Mutating a two-helix minibinder against a DUF1186 domain-containing protein

The starting design is a 65-residue minibinder with two helices. The second makes most of the contact with the target, a DUF1186 domain-containing protein, while the first lies along one edge of the site.

Target sequence: MIDPKIESAIQAALAAYSKYNDFDATKLSRNFFEVFSSPEDFMRKVDMLDEVFDENPRFEAMREVFFDLLLINFFSEDVKKLEDDYLETKEWEKIEEQTLDRGTELLNLLLYLNECEDENIEPELEDYLKEFLLVDEDEFQDEHRIYEPVIVNQILMESPIAEIGRVARLLPDDSEIKEIFYPMMCFFQNTAPSAADKDEIAKNAVDKGFDMAVIGILGSFI

Starting design: DIKELIELFISLAEKVKERIKELKKNGGSKEAKPLVRFFRRIYRMLVVFLNRAKRELEEEEEEEQ

A model of the two together, with the target as the first chain:
Amino acid sequence: MIDPKIESAIQAALAAYSKYNDFDATKLSRNFFEVFSSPEDFMRKVDMLDEVFDENPRFEAMREVFFDLLLINFFSEDVKKLEDDYLETKEWEKIEEQTLDRGTELLNLLLYLNECEDENIEPELEDYLKEFLLVDEDEFQDEHRIYEPVIVNQILMESPIAEIGRVARLLPDDSEIKEIFYPMMCFFQNTAPSAADKDEIAKNAVDKGFDMAVIGILGSFI
Amino acid sequence: DIKELIELFISLAEKVKERIKELKKNGGSKEAKPLVRFFRRIYRMLVVFLNRAKRELEEEEEEEQ
Repeated sequence: MIDPKIESAIQAALAAYSKYNDFDATKLSRNFFEVFSSPEDFMRKVDMLDEVFDENPRFEAMREVFFDLLLINFFSEDVKKLEDDYLETKEWEKIEEQTLDRGTELLNLLLYLNECEDENIEPELEDYLKEFLLVDEDEFQDEHRIYEPVIVNQILMESPIAEIGRVARLLPDDSEIKEIFYPMMCFFQNTAPSAADKDEIAKNAVDKGFDMAVIGILGSFI
Repeated sequence: DIKELIELFISLAEKVKERIKELKKNGGSKEAKPLVRFFRRIYRMLVVFLNRAKRELEEEEEEEQ
């Protein structure tokens, strides 16, 4: 089964990527729907997902973001089939072993947006950092290190979009947040961008196709 | 049954939290760090969906009154 929010996010990502990279995504849309809606187990869906990306190298930048979407869809639609000893199964051991380095930091933001919708609150950067992401310091102190560039640059919520782009480009290449920094900060600055706003966001993007696809995904979670 | 789903998420989240604590006792080995990060993601996801399930149960009980 596919969560309607996830289906919407996939379509928004493909639409934006097509628009900003001159890329025809019609076949991809069908292929991703078939992966996500498949009755297969999770690891088989991961393999199917990777096959789609392997055959479409121009879309490679989105692979790990789509892995995040697949993981959310699994917990939204498929986890109901599990038993309380699931984490001790061979299936789970395989997931753990083969996916521990998959995905992106976008996963945390998508989960926050799910919580915002469920609680009927507006997403805000300070709330995300303080009340969702950094809550249990004893268990989550690595997030302080990973998200330090976001924490120290909260002034960007009051800055021109060009300044967000400038800061994003200056982050170290080994920063775990660099990949999603630009679209995340643009999203928090303006969660309901107009067409003109999107043109300005795209103009200043670090990676136009990726950044605008992520903006589309985030908009589908609102 | 939504109550069974809530119990499942609580059980899974507790097991993941204990796994994180165990990995951190083994210290900042290069091999332990990716697993700690992986389980933090799983834990956070389980908590989000647990809270959703609790909200759905509360709404069902209010509608039945």

The binder's I42, M45, L46 and F49 gather around the target's F75, with basic side chains reaching acidic target residues on either side. All structures here are modeled, so every effect on binding is a prediction. Each variant is made from, and compared with, the reference, meaning the best design so far. Mutations are always in the binder.

The first variant is P34M/Y43F/R44L. Binder P34 rests on target L100, and binder Y43 has no steady partner. Binder R44 hydrogen-bonds to the target's N108 and L133 backbone, touches F132 and forms a salt bridge with E143. The predicted outcome is a large decline. The variant cannot be placed reliably, so its contacts are unknown. Losing the arginine's polar network is a plausible cause, though it is not isolated.

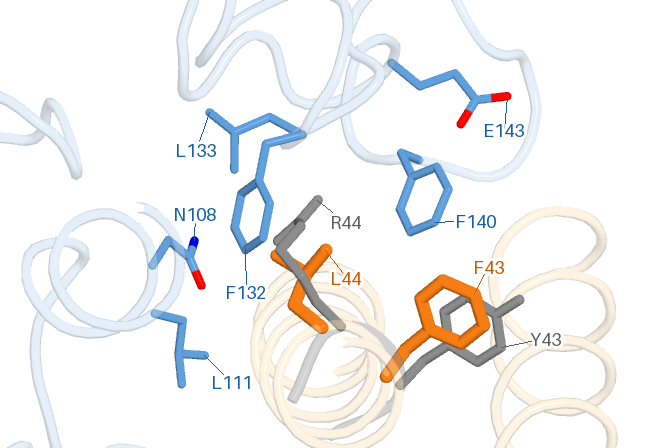
R44L and Y43F near target N108, F132, L133 and E143, with old side chains gray, new ones orange and target residues blue. In every panel, a dashed line is a polar contact in that particular model; the description keeps to bonds found in a majority of the models.

In F9Y/R41K, the original phenylalanine touches target V79, while the arginine bonds to the target's R102 and T104 backbone, pairs with E105 and lies against L107. Binding rises, per the model, and this becomes the reference. Y9 keeps its contact and adds a hydrogen bond to the target's F75 backbone, while K41 retains target E105 and L107. The added hydroxyl may help, but the mutations are not tested separately.

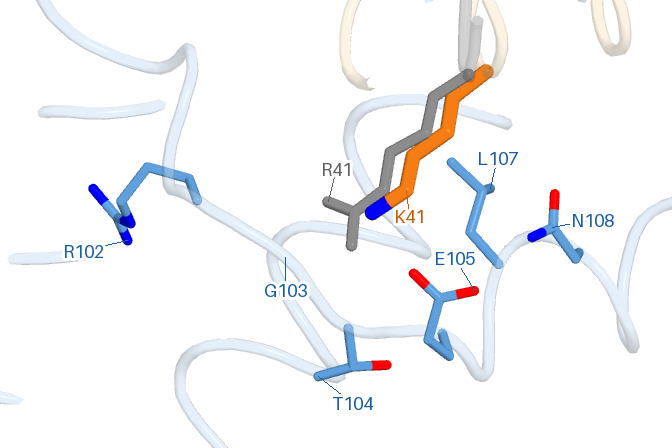
R41K beside target R102, T104, E105 and L107.

R37H replaces an arginine that forms salt bridges with target E105 and E176 and touches I146. It seems to help predicted binding and is carried forward. The histidine hydrogen-bonds to target E105 and keeps I146, while binder K41 gains a bond to the target's T104 backbone. A more compact side chain may leave that lysine room to settle.

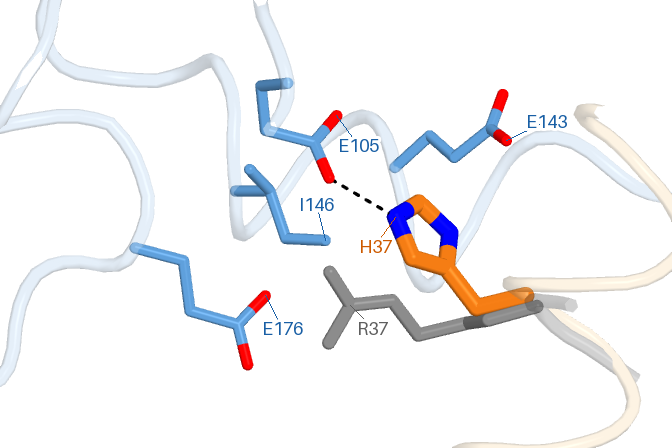
R37H with target E105, I146 and E176.

K24E/R44Q changes a lysine bonded to the target's D138 backbone and the arginine linking target N108, L133 and E143. The computed result is a steep decline. E24 finds no stable partner, and Q44 only grazes its surroundings. Both mutations remove positive charge beside acidic target residues, so either could be responsible.

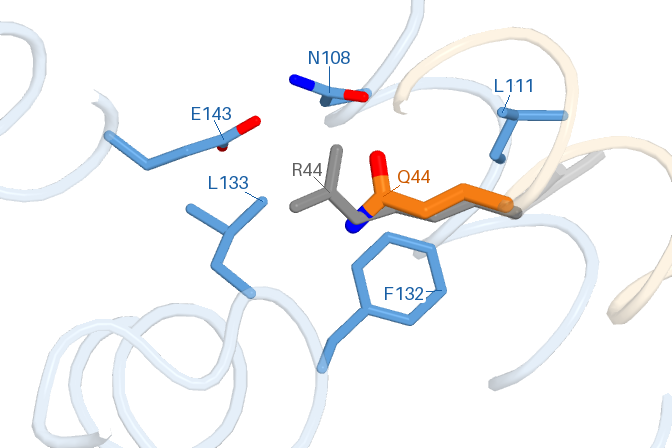
R44Q among target N108, F132, L133 and E143.

Next is K15L/R52K. The original lysine bonds to the target's D84 backbone and touches L87. The arginine bonds to target N114 and pairs with D118, close to the like-charged K5. Binding drops, per the model. L15 touches target L87 and E88, and K52 still touches D118, but the polar bonds at both positions are gone, which probably explains the drop.

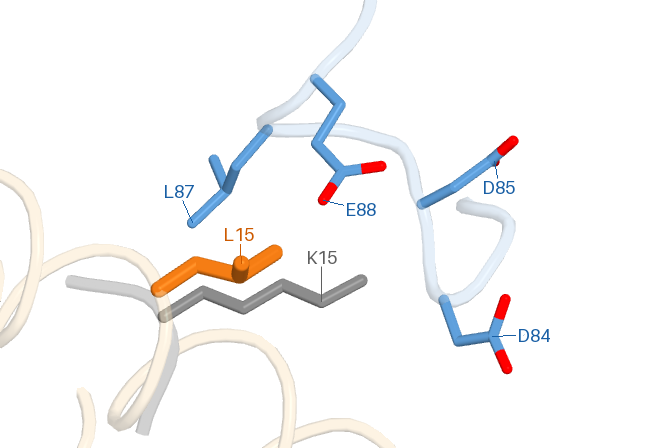
K15L near target D84, L87 and E88.

L8I/P34K/F39L alters residues that touch, respectively, target V79, L82 and D84; L100; and W92 and E96. The set appears to help in the prediction and becomes the reference. I8 shifts to target K80, L39 barely reaches its old partners, and K34 keeps target L100 while adding a salt bridge to D101. That charge pair is a plausible source of the gain, though no variant isolates it.

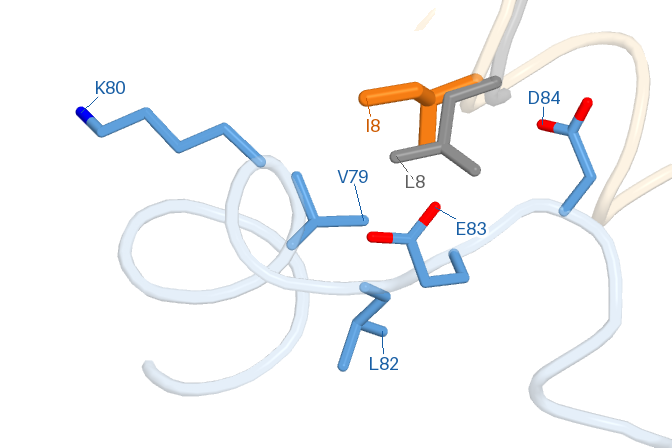
L8I beside target V79, K80, L82 and D84.

In Y9S/A32S/R52Q, the tyrosine contacts target F75 and V79, the alanine brushes target F140, and the arginine holds target N114 and D118. The modeled outcome is a decline. S9 and Q52 hardly reach the target, and S32 has no steady contact. Shorter side chains at 9 and 52 likely cannot span the gap to their bonding partners.

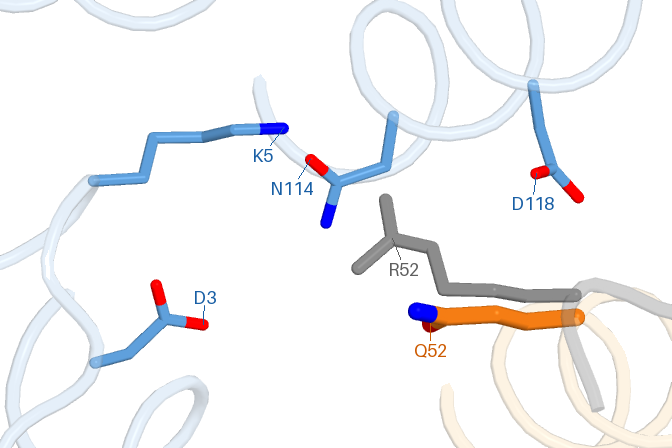
R52Q with target K5, N114 and D118.

K24F/L39I/M45I replaces a lysine that now pairs with target D138 and touches F140, a leucine in marginal contact, and a methionine nestled among target L71, I72, F75 and L111. Predicted binding falls. F24 keeps both neighbors without the salt bridge, I39 touches target E96, and I45 trades target I72 for L107. Binder F49 also loses target F75, so either the lost charge or disturbed packing could be at fault.

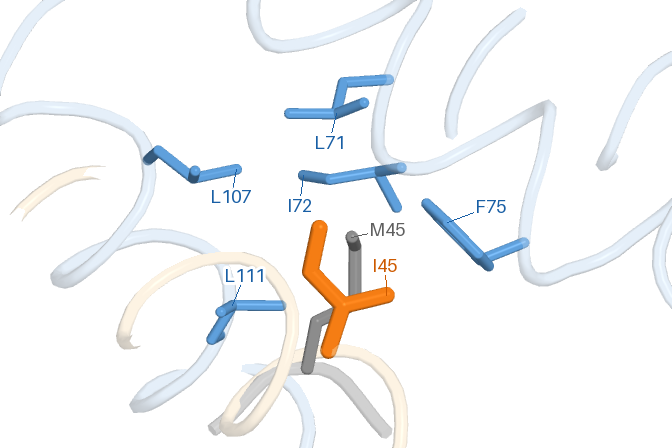
M45I among target L71, I72, F75, L107 and L111.

F38W enlarges a ring that sits against target I95 and L100. It seems binding-neutral in the model, and the reference stays. The tryptophan adds target W92, E96 and T99, including a backbone hydrogen bond to the last. The contacts do not explain why this brings no gain.

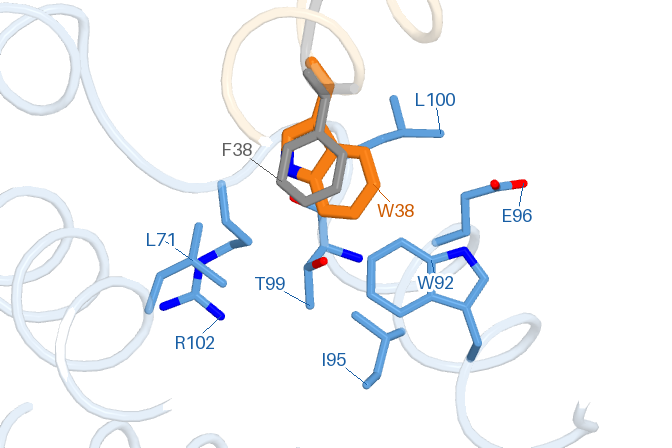
F38W with target W92, I95, E96, T99 and L100.

L5Y/K41W/R44G changes a leucine grazing target V79 and K80, the lysine paired with target E105, and the arginine paired with target E143. The predicted outcome is a large decline. Y5 has no steady contact, W41 lies along target G103, T104, E105 and L107, and G44 scarcely meets the target. Losing both salt bridges probably matters, and glycine may also loosen the helix.

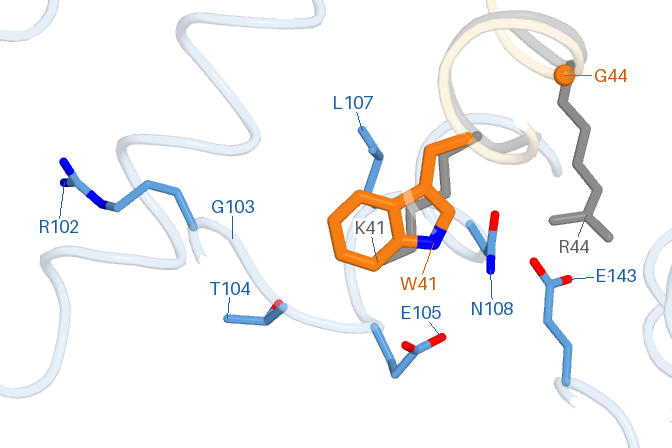
K41W and R44G near target T104, E105, L107, N108 and E143.

K24V, on its own, replaces the lysine that contacts target D138 and F140. Binding drops sharply, per the model. The valine finds no lasting partner, the binder shifts, and its R44 loses the salt bridge to target E143. The lysine likely helps hold the whole pose, consistent with the declines in the variants carrying E24 or F24.

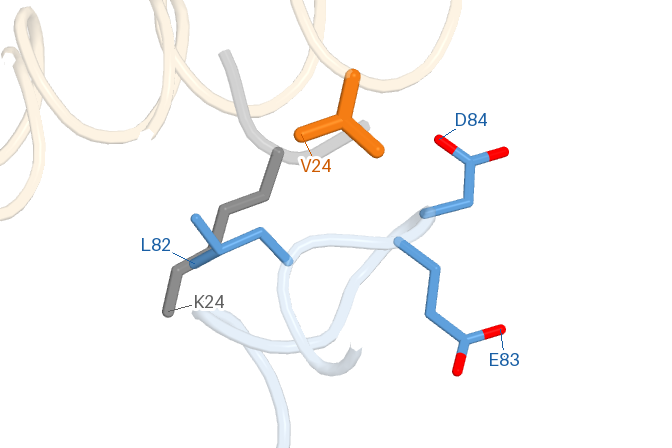
The K24V variant with the earlier binder superimposed, showing target L82, E83 and D84.

In S11N/L39A/R52V, the serine just reaches target D84, the leucine skims target W92 and E96, and the arginine bonds to target N114 and D118. The set seems to hurt predicted binding. N11 and A39 make no steady contact, and V52 touches target D118 without bonding. Losing the arginine is again a likely contributor, though binder F38 also slips off target I95 and L100.

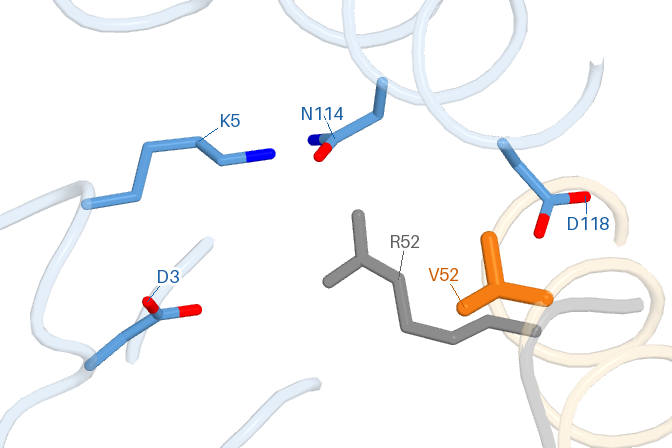
R52V near target K5, N114 and D118.

V48I lengthens a side chain resting on target F132. The computed outcome is essentially no change, so it is not kept. Isoleucine adds target L111 and E115, but binder R55 loses its bond to the target's D118 backbone, and these effects may cancel.

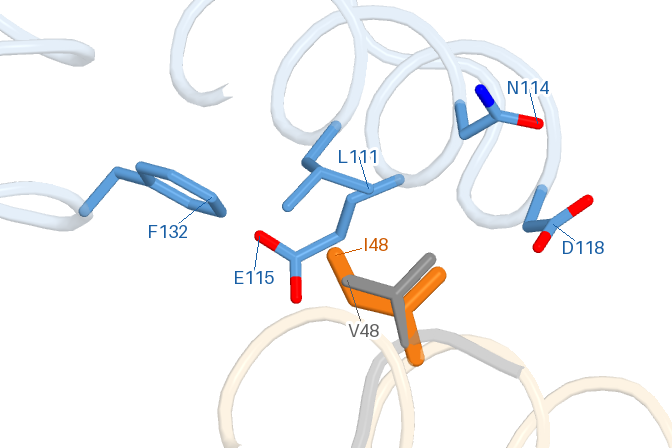
V48I with target L111, E115 and F132.

G28V adds a side chain in the binder's loop, where glycine only brushes target F140. Binding holds steady, per the model, and the reference stands. Valine makes firmer contact with that ring, perhaps too peripheral to matter.

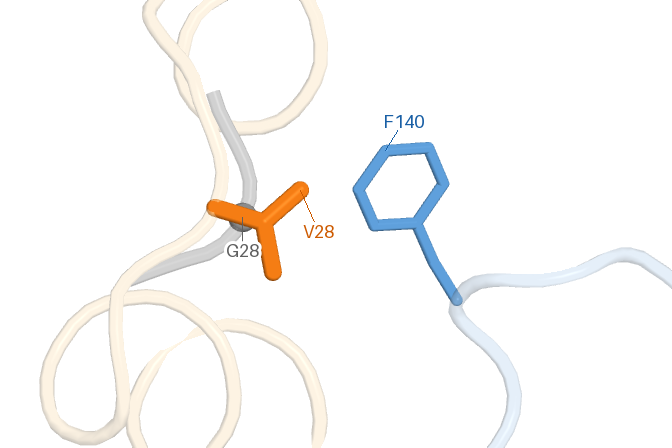
G28V beside target F140.

L12F replaces a leucine that leans on target L87. It looks neutral for predicted binding and is not carried forward. The ring also reaches target F75, L82, Y86 and W92, while binder I8 moves from target K80 to L82. The pocket apparently accepts extra bulk without rewarding it.

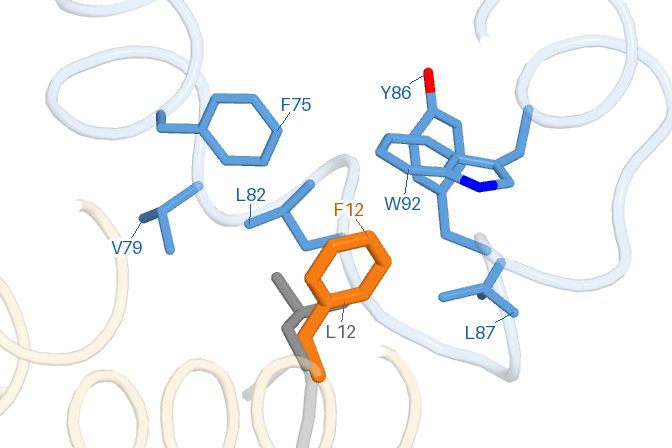
L12F among target F75, L82, Y86, L87 and W92.

F38N/R52P removes the ring against target I95 and L100 and the arginine bonded to target N114 and D118. The modeled outcome is a large decline. N38 bonds to the target's L100 backbone but loses I95, P52 hardly contacts the target, and the pose shifts. Proline probably distorts the helix, adding to the cost of the lost arginine and ring.

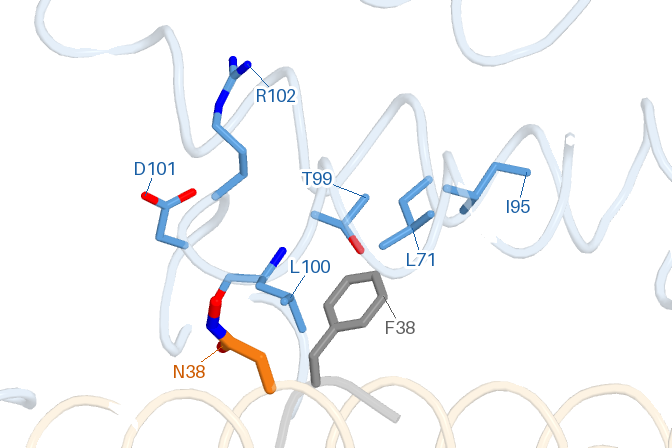
F38N near target I95, T99, L100 and D101.

The best design overall carries L8I/F9Y/P34K/R37H/F39L/R41K. It is predicted to bind far better than the start, with a confidently modeled interface.

Final design: DIKELIEIYISLAEKVKERIKELKKNGGSKEAKKLVHFLRKIYRMLVVFLNRAKRELEEEEEEEQ

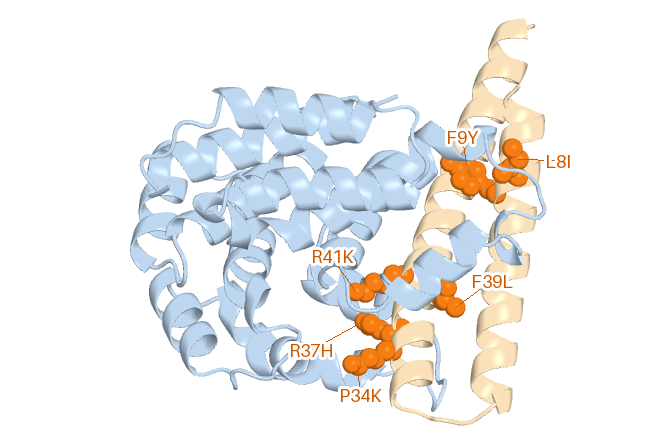
The final complex, with the target pale blue, the binder pale orange and side chains that differ from the start as orange spheres.

The predictions favor a hydrophobic center flanked by basic side chains. Binder I42, M45, L46 and F49 cover the target patch around F75, and an aromatic residue at binder position 38 suits target I95 and L100. Around them, the favored binder-to-target pairs are K24 with D138, K41 with E105, R44 with N108 and E143, and R52 with N114 and D118. Histidine is preferred to arginine at binder position 37, while Y9 and K34 add polar bonds in variants that improve as a group.

The changes to avoid are those that strip away these charged contacts. The evidence is direct for binder K24. Every replacement of binder R44 or R52 also accompanies a predicted decline, even lysine at 52, though always alongside other mutations. Proline within the main binding helix is best avoided too. Extra bulk at binder positions 12, 28, 38 and 48 is tolerated but brings no predicted gain.